# A nanobody against the strands of a UTRA domain

This site on a UTRA domain-containing protein from Lactobacillus helsingborgensis posed a mixed chemical problem. Its strands display aromatic and aliphatic side chains among charged ones, so a binder had to cover greasy surface without stranding polar groups away from water.

Target sequence: MAESGWIETGRIHYGSDNPYYFEIYHFEKEYLPETLNRNFSEESLRVFLDKTYNIQWSYALQESHSIVSDKQISELLKVEQGTLILWIKRVSFDIHDSPREYVNTYYLADKYYLEIELTI

Starting nanobody: EVQLVESGGGVVQPGGSLRLSCAASGSDISPLISAWYRQAPGKQRELVALITEGGMIYSADSVKGRFTISRVNAKDTVYLQMNSLRPEDTALYYCYMLLKVGSSYWSYWGQGTLVTVSS

The predicted pose of the binder on its target:
């Protein structure tokens, strides 16, 4: 059947000199060359992909978890194994309901929080 | 070569039930995302239900409470239990998976299984 190649890429984000979160990003291979050559400190990857590839984002599904860091997470964030992590997992869709990104983000829990506003 | 094989479609009366199955063929595969989509004639394809490797589950509002997506742990098979079927559920139902295959990542679509709900 139809198939599409995807890339997994990791990005570590620093506050000052220390890492405070990293993300494991999955997106389709055709976007790789331009994505790797960009700094997204001020512009989100989703905005870049829309502007460059006309993905036309529609919605995302997100799940948030509290976990403790394993060996890999601990090495990437330069913390002890067993450190509390806020793990955020997201699938993002275009206007045609096609899934175009899958992202796992790992935040040091003492440096990040989720703010949610609920309305009736 | 990985292939997604859907089964379980058919003709059913309103109020009936069907269980769709989608199996990923291949070795050394690990699903990250599994989902069911549907497309009725003349309409855009829409997401029906989704499940991730971490157990996140989503269902579209139009099927919430009637359809349930599930998988068996350590299997490359995803199911869609469809209860209380209505004529507007008539569509071609597609399986979607984002899979880790060995050290690579690939998204796959099945060919679809037809569900017809009519008296």
């Amino acid at each position: 059947m139809a198939e599409s190649g995807w890339i997994e890429t990791g990005r570590i984000h620093y506050g000052s000199d220390n890492p405070y979160y990293f993300e494991i990003y999955h997106f389709e291979k055709e976007y790789l060359p331009e994505t790797l050559n960009r700094n997204f400190s001020e512009e989100s990857l989703r905005v870049f992909l829309d502007k460059t590839y006309n993905i036309q984002w529609s919605y995302a599904l997100q799940e948030s978890h509290s976990i403790v860091s394993d060996k890999q997470i601990s090495e990437l964030l330069k913390v002890e194994q067993g450190t509390l992590i806020l793990w955020i997992k997201r699938v993002s869709f275009d206007i045609h309901d096609s899934p175009r990104e899958y992202v796992n983000t790992y935040y040091l829990a003492d440096k990040y929080y989720l703010e949610i506003e609920l309305t009736i | 070569e990985v292939q997604l094989v859907e089964s379980g479609g058919g003709v059913v009366q309103p109020g009936g039930s069907l269980r769709l199955s989608c199996a990923a063929s291949g070795s050394d595969i690990s699903p990250l995302i599994s989902a069911w989509y549907r497309q009725a004639p003349g309409k855009q394809r829409e997401l029906v239900a989704l499940i991730t490797e971490g157990g996140m589950i989503y269902s579209a509002d139009s099927v919430k409470g009637r359809f349930t997506i599930s998988r068996v742990n350590a299997k490359d098979t995803v199911y869609l239990q469809m209860n209380s079927l209505r004529p507007e559920d008539t569509a071609l139902y597609y399986c979607y998976m984002l899979l880790k295959v060995g050290s690579s990542y690939w998204s796959y679509w099945g060919q679809g299984t037809l569900v017809t709900v009519s008296s």

Nothing was tested at the bench; all structures and effects on binding were computed. Numbering is sequential along each chain and follows no antibody scheme.

In the starting design, the first lead, CDR3 paired backbone to backbone with target Ser4 and Trp6. CDR1 and CDR2 covered the face bearing target Leu61, Val91, Phe93 and Tyr102, while the framework met the loop around target Asp97.

## The hydrophobic face and its borders

The first mutant combined Ile33Met in CDR1, Tyr58Leu in CDR2 and Tyr96Ser in CDR3. Ile33 had touched target Val91 and Tyr102, Tyr58 target Leu61, and Tyr96 target Pro99. Predicted affinity went down. Met33 traded target Tyr102 for Pro99, Leu58 shifted to target Tyr59, and Ser96 found no stable partner. Framework contacts with target Asp97 also thinned, suggesting a looser fit against that loop.

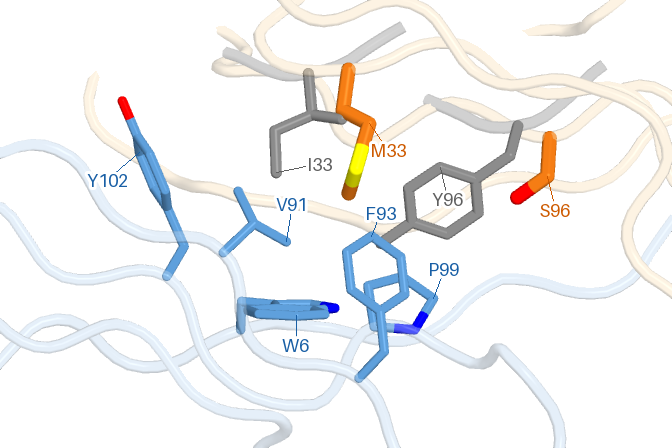
Ile33Met and Tyr96Ser near target Val91, Pro99 and Tyr102, with old side chains gray, new ones orange and target residues blue. These views use one predicted model apiece and draw its polar contacts as dashes; the text goes by what most predictions agree on, which may be fewer bonds.

Leu98Tyr and Tyr108Arg both altered CDR3, where Leu98 lay against target Trp6 and Tyr102, and Tyr108 against target Glu3. This mutant showed far poorer predicted binding and could not be placed reliably. Tyrosine may have been too large for the space between the target's rings, though the arginine could have contributed.

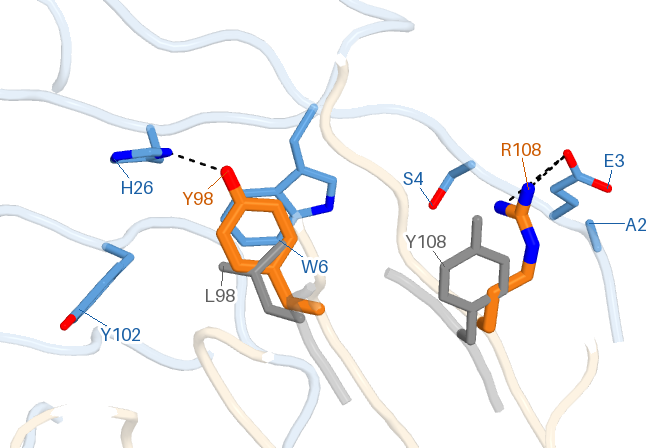
Leu98Tyr and Tyr108Arg with target Glu3, Trp6 and Tyr102.

Leu32Tyr and Leu50Phe replaced a CDR1 leucine touching target His26 and Tyr102 and a CDR2 leucine touching target Phe93. With both in place, modelled binding fell sharply. No convincing complex emerged, perhaps because rigid rings crowded spaces that had accommodated leucine.

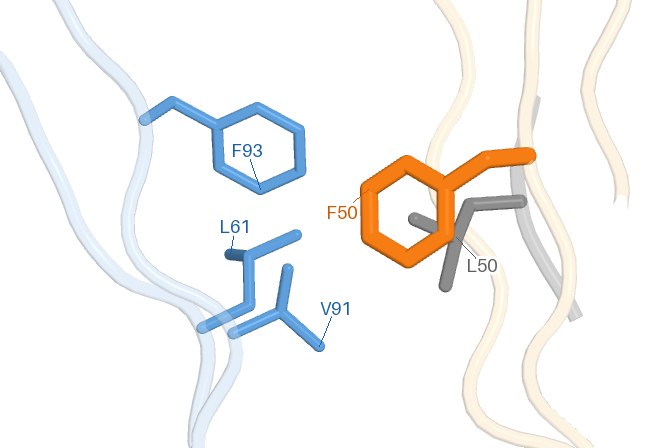
Leu50Phe beside target Leu61, Val91 and Phe93.

## CDR3 and the target's first strand

Tyr96Val, Leu98Pro and Tyr105Phe came together in CDR3. Tyr96 had rested on target Pro99 and Leu98 on target Trp6 and Tyr102. Tyr105 had covered target Trp6, Glu8 and His26, hydrogen bonding to the glutamate. The predicted outcome was a large loss of affinity, with no dependable pose. Proline, which lacks a backbone NH, plausibly distorted the base of CDR3, but its effect was not isolated.

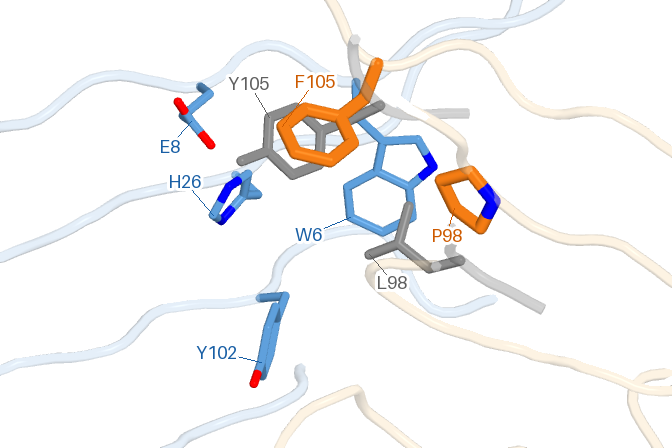
Tyr105Phe and Leu98Pro with target Trp6, Glu8, His26 and Tyr102.

Leu32Val shortened the side chain on target His26 and Tyr102, while Tyr105Gln removed the ring over target Trp6, Glu8 and His26. Predicted engagement of the target persisted essentially unchanged, and the starting design remained the current lead. Val32 retained only target Tyr102. Gln105 kept the backbone pairing and hydrogen bonded to target Glu8 and His26, and binder Lys100 gained a salt bridge to that glutamate. These polar contacts may have offset the lost packing.

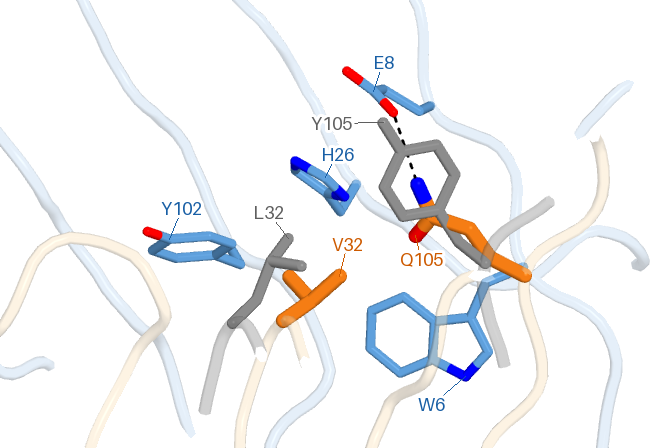
Tyr105Gln and Leu32Val among target Trp6, Glu8, His26 and Tyr102.

Next came Leu50Trp, opposite target Phe93, with Ser107Val in CDR3. Ser107 had paired with the backbone of target Ser4 and both touched and hydrogen bonded to target Trp6. For this binder, the pair was predicted to hinder binding severely. Its placement was too uncertain to read contacts, leaving tryptophan's bulk and the missing hydroxyl as possible causes.

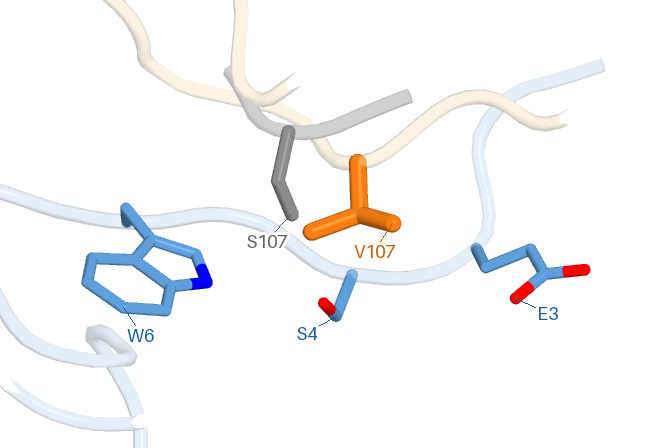
Ser107Val alongside target Glu3, Ser4 and Trp6.

Ile33Met returned with Ser107His, changing the residue on target Val91 and Tyr102 and the one bonded to target Ser4 and Trp6. Predicted affinity was about flat, and neither change was kept. Met33 held its predecessor's partners and added target Trp6 and Pro99. His107 lost the backbone pairing but still hydrogen bonded to target Trp6. Broader packing may have compensated for a looser strand.

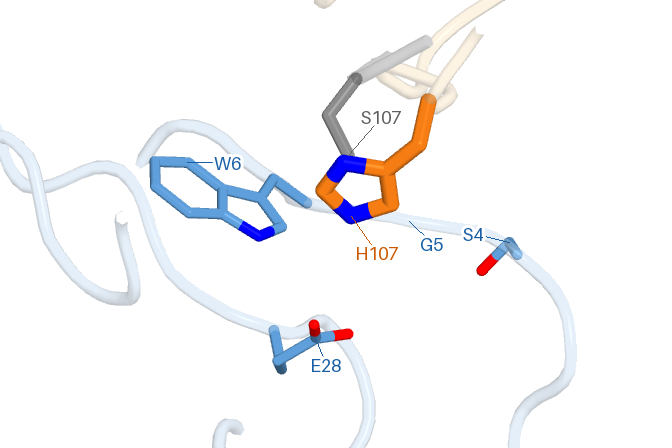
Ser107His near target Ser4, Gly5, Trp6 and Glu28.

Another mutant joined Ser107His to Gly54Tyr and Tyr105Asp. Gly54, in CDR2, had only grazed target Glu63 and Lys89, whereas Tyr105 and Ser107 lay along target Ser4, Trp6 and Glu8. It showed much poorer computed binding and no trustworthy pose. Since His107 had just been tolerated, likelier causes were repulsion between Asp105 and target Glu8, or a ring replacing a flexible glycine.

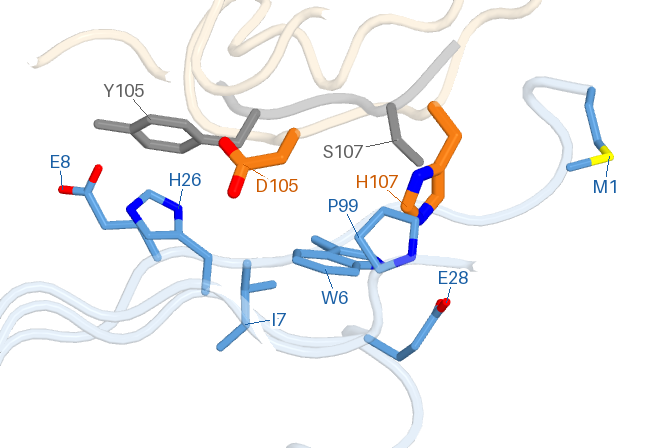
Tyr105Asp and Ser107His with target Trp6, Glu8, His26 and Glu28.

Leu50Asn, Tyr105Leu and Ser107Trp changed the leucine on target Phe93 and both residues paired with the backbone of target Ser4 and Trp6. With these in place, predicted binding fell steeply, and the nanobody's position was unresolved. Asparagine probably made a poor partner for a phenyl ring, and tryptophan may not have fitted where serine had.

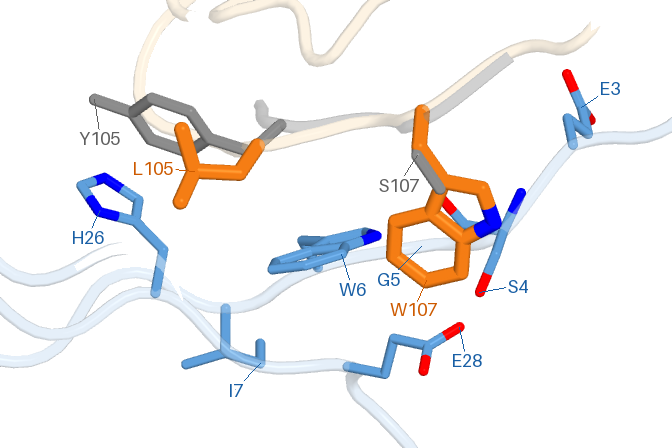
Ser107Trp and Tyr105Leu, laid onto the earlier design's pose, near target Ser4, Trp6 and His26.

Leu98Ile, Tyr105Asn and Ser107Thr all replaced residues touching target Trp6. The prediction was no appreciable change in affinity, so the current lead stood. Ile98 kept target Trp6 but lost Tyr102, and Asn105 preserved the backbone pairing while giving up target Glu8 and His26. Thr107 hydrogen bonded to target Glu3, Ser4 and Trp6, which may have balanced those losses.

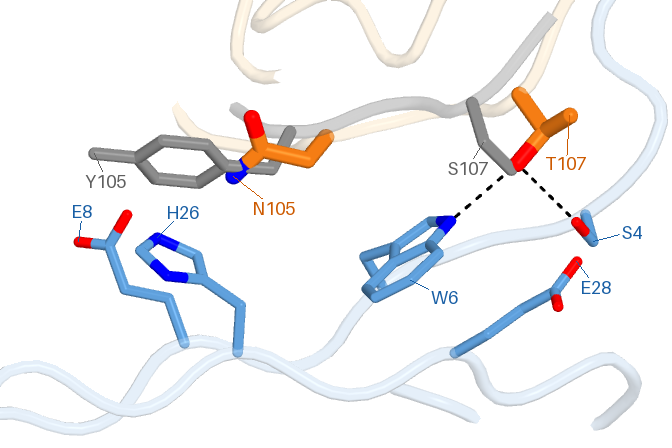
Tyr105Asn and Ser107Thr beside target Ser4, Trp6, Glu8 and His26.

## Across the sheet from CDR2 to CDR3

Gly55Asp and Tyr58Phe in CDR2 accompanied Tyr105Phe. Gly55 had brushed target Glu63, Tyr58 had leaned on target Leu61, and Tyr105 had hydrogen bonded to target Glu8. Predicted engagement intensified, and this mutant became the current lead, carrying all three changes forward.

Both phenylalanines kept the tyrosines' packing partners, although the hydrogen bond to target Glu8 disappeared. Asp55 only just reached target Lys89. A weak charge attraction or a lower cost of shedding water from the rings might have helped, but the contacts did not clearly explain the gain.

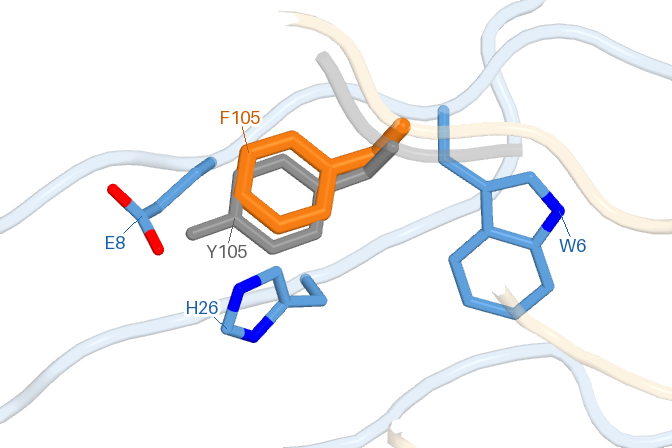
Tyr105Phe against target Trp6, Glu8 and His26.

On that background, Ile33Leu and Tyr96Gln replaced the isoleucine on target Val91 and Tyr102 and the ring on target Pro99. The pair was predicted to hinder binding greatly. Leu33 retained only target Val91, Gln96 still touched target Pro99, and binder Ser107 lost its hydrogen bond to target Trp6. These were modest differences for so large an effect, though an amide probably replaced ring-on-proline packing poorly.

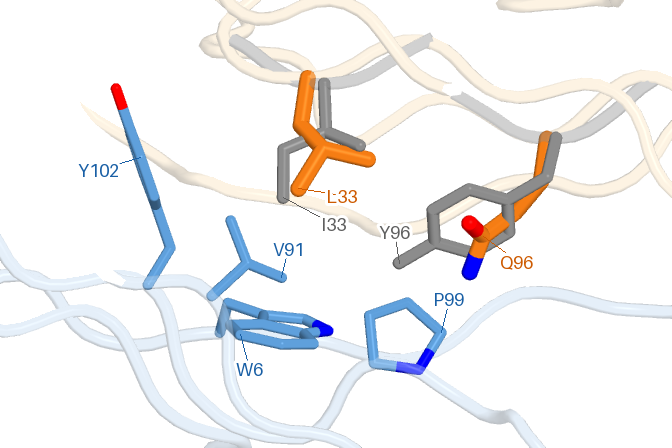
Ile33Leu and Tyr96Gln with target Trp6, Val91, Pro99 and Tyr102.

Leu50Tyr, Tyr96Gln and Phe105Ala altered the contacts with target Phe93, Pro99 and the Trp6 patch, respectively. Computed affinity went far down, and no credible arrangement was found. Crowding at binder position 50 and the removal of rings elsewhere could each have contributed.

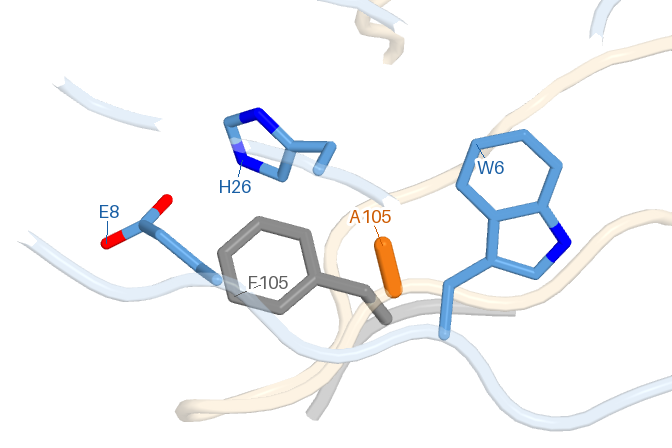
Phe105Ala opposite target Trp6, Glu8 and His26.

Leu32Ile, Met56Phe and Trp106Leu spanned all three CDRs. Leu32 had touched target His26 and Tyr102, Met56 target Leu61 through Glu63 and Val91, and Trp106 target Glu3 through Gly5. The mutant showed poorer predicted binding. Ile32 kept the same partners and Phe56 added target Lys89, but Leu106 moved to target Ala2. Binder Ser107 lost target Trp6 and binder Ile33 lost target Val91, losses that may have outweighed the new CDR2 contacts.

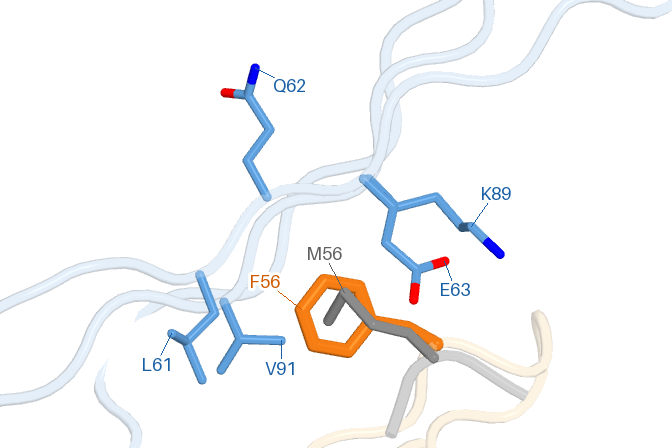
Met56Phe over target Leu61, Gln62, Glu63, Lys89 and Val91.

Thr52Val changed a CDR2 residue touching target Tyr102, and Tyr108Met replaced the ring on target Glu3. With both in place, predicted binding rose, and the mutant became the current lead. Val52 touched target Lys89 as well as Tyr102, while Met108 only skimmed target Ala2 and Glu3. Exchanging a hydroxyl for a methyl plausibly suited the ring and the lysine's hydrocarbon stem, but neither change was tried alone.

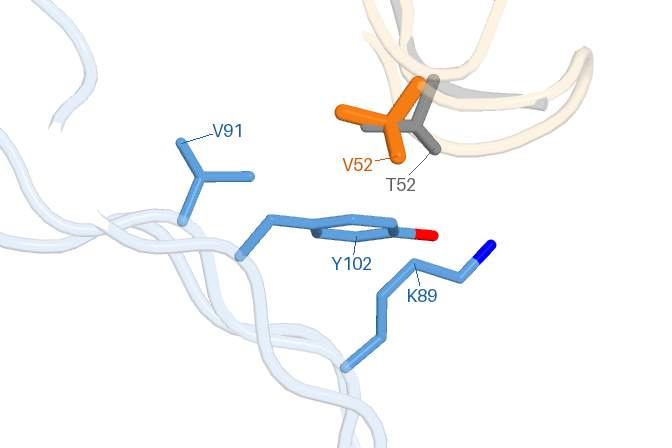
Thr52Val near target Lys89, Val91 and Tyr102.

Val52Tyr, Phe58Gly and Phe105Thr followed. Val52 had sat against target Lys89 and Tyr102, Phe58 against target Leu61, and Phe105 across target Trp6, Glu8 and His26. The predicted outcome was a large loss of affinity. Tyr52 reached further and hydrogen bonded to the backbone of target Leu61, but neither Gly58 nor binder Met56 packed against that leucine. Thr105 retained only target Trp6. Uncovering the leucine may have been costly, since smaller polar residues had been tolerated at 105.

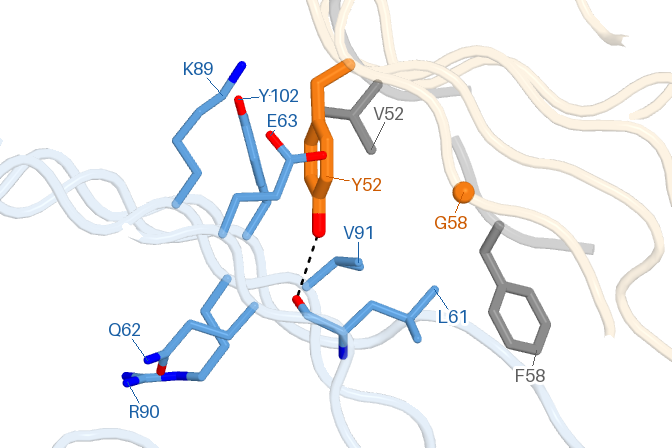
Val52Tyr and Phe58Gly with target Leu61, Glu63, Lys89, Val91 and Tyr102.

Phe105Tyr restored the hydroxyl on the ring covering target Trp6, Glu8 and His26, while Trp106Ser removed the indole from target Ser4 and Gly5. Modelled engagement persisted at about the same level, leaving the current lead in place. Tyr105 regained its hydrogen bond to target Glu8, and Ser106 formed one to target Glu3, possibly compensating for lost packing.

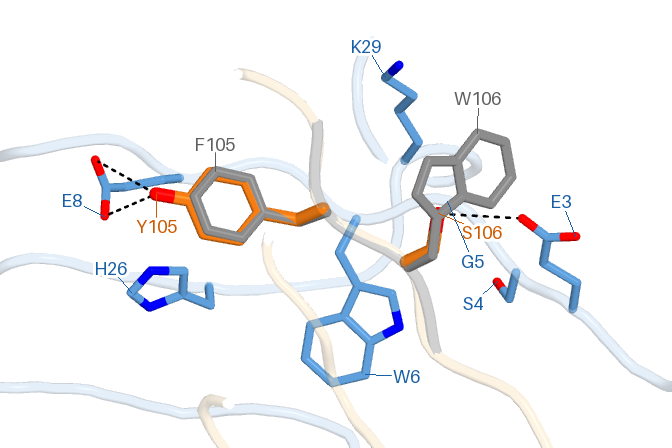
Phe105Tyr and Trp106Ser along target Glu3, Ser4, Gly5, Trp6 and Glu8.

## The whole interface

The best design carried Thr52Val, Gly55Asp, Tyr58Phe, Tyr105Phe and Tyr108Met. It was predicted to bind far better than the starting nanobody, although confidence in its modelled interface was only moderate.

Final sequence: EVQLVESGGGVVQPGGSLRLSCAASGSDISPLISAWYRQAPGKQRELVALIVEGDMIFSADSVKGRFTISRVNAKDTVYLQMNSLRPEDTALYYCYMLLKVGSSFWSMWGQGTLVTVSS

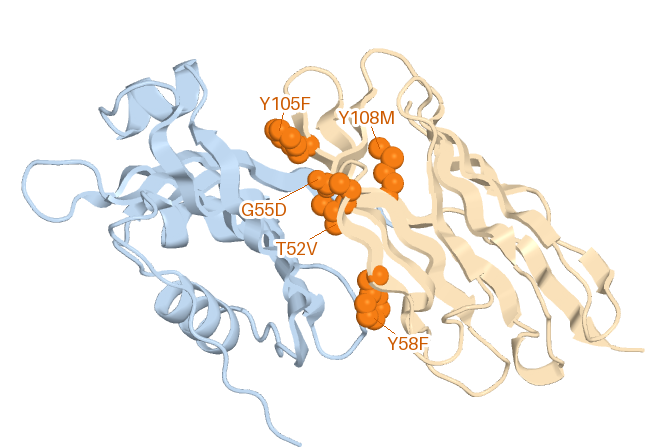
The final complex, with the target pale blue, the binder pale orange and side chains that differ from the start as orange spheres.

The predictions favor medium-sized aliphatic side chains at binder positions 32, 33, 50, 52 and 98, against target Trp6, Val91, Phe93 and Tyr102. Around these, they favor rings at binder 58 and 96, covering target Leu61 and Pro99. Along the target's first strand, they favor backbone pairing through binder 105 and 107, with a side chain at 107 that can hydrogen bond to target Trp6. Position 105 accepted phenylalanine, tyrosine or a neutral amide. Binder Tyr37 and Leu47, at target Asp97, and Glu53, at target Tyr102, also supported the interface but were never varied.

Because changes always came in groups, these preferences remain inferences. On that footing, the predictions argue against aromatic bulk at binder 32, 50, 52 or 98, asparagine at 50, proline at 98, an acid at 105 facing target Glu8, and loss of the rings at 58 and 96.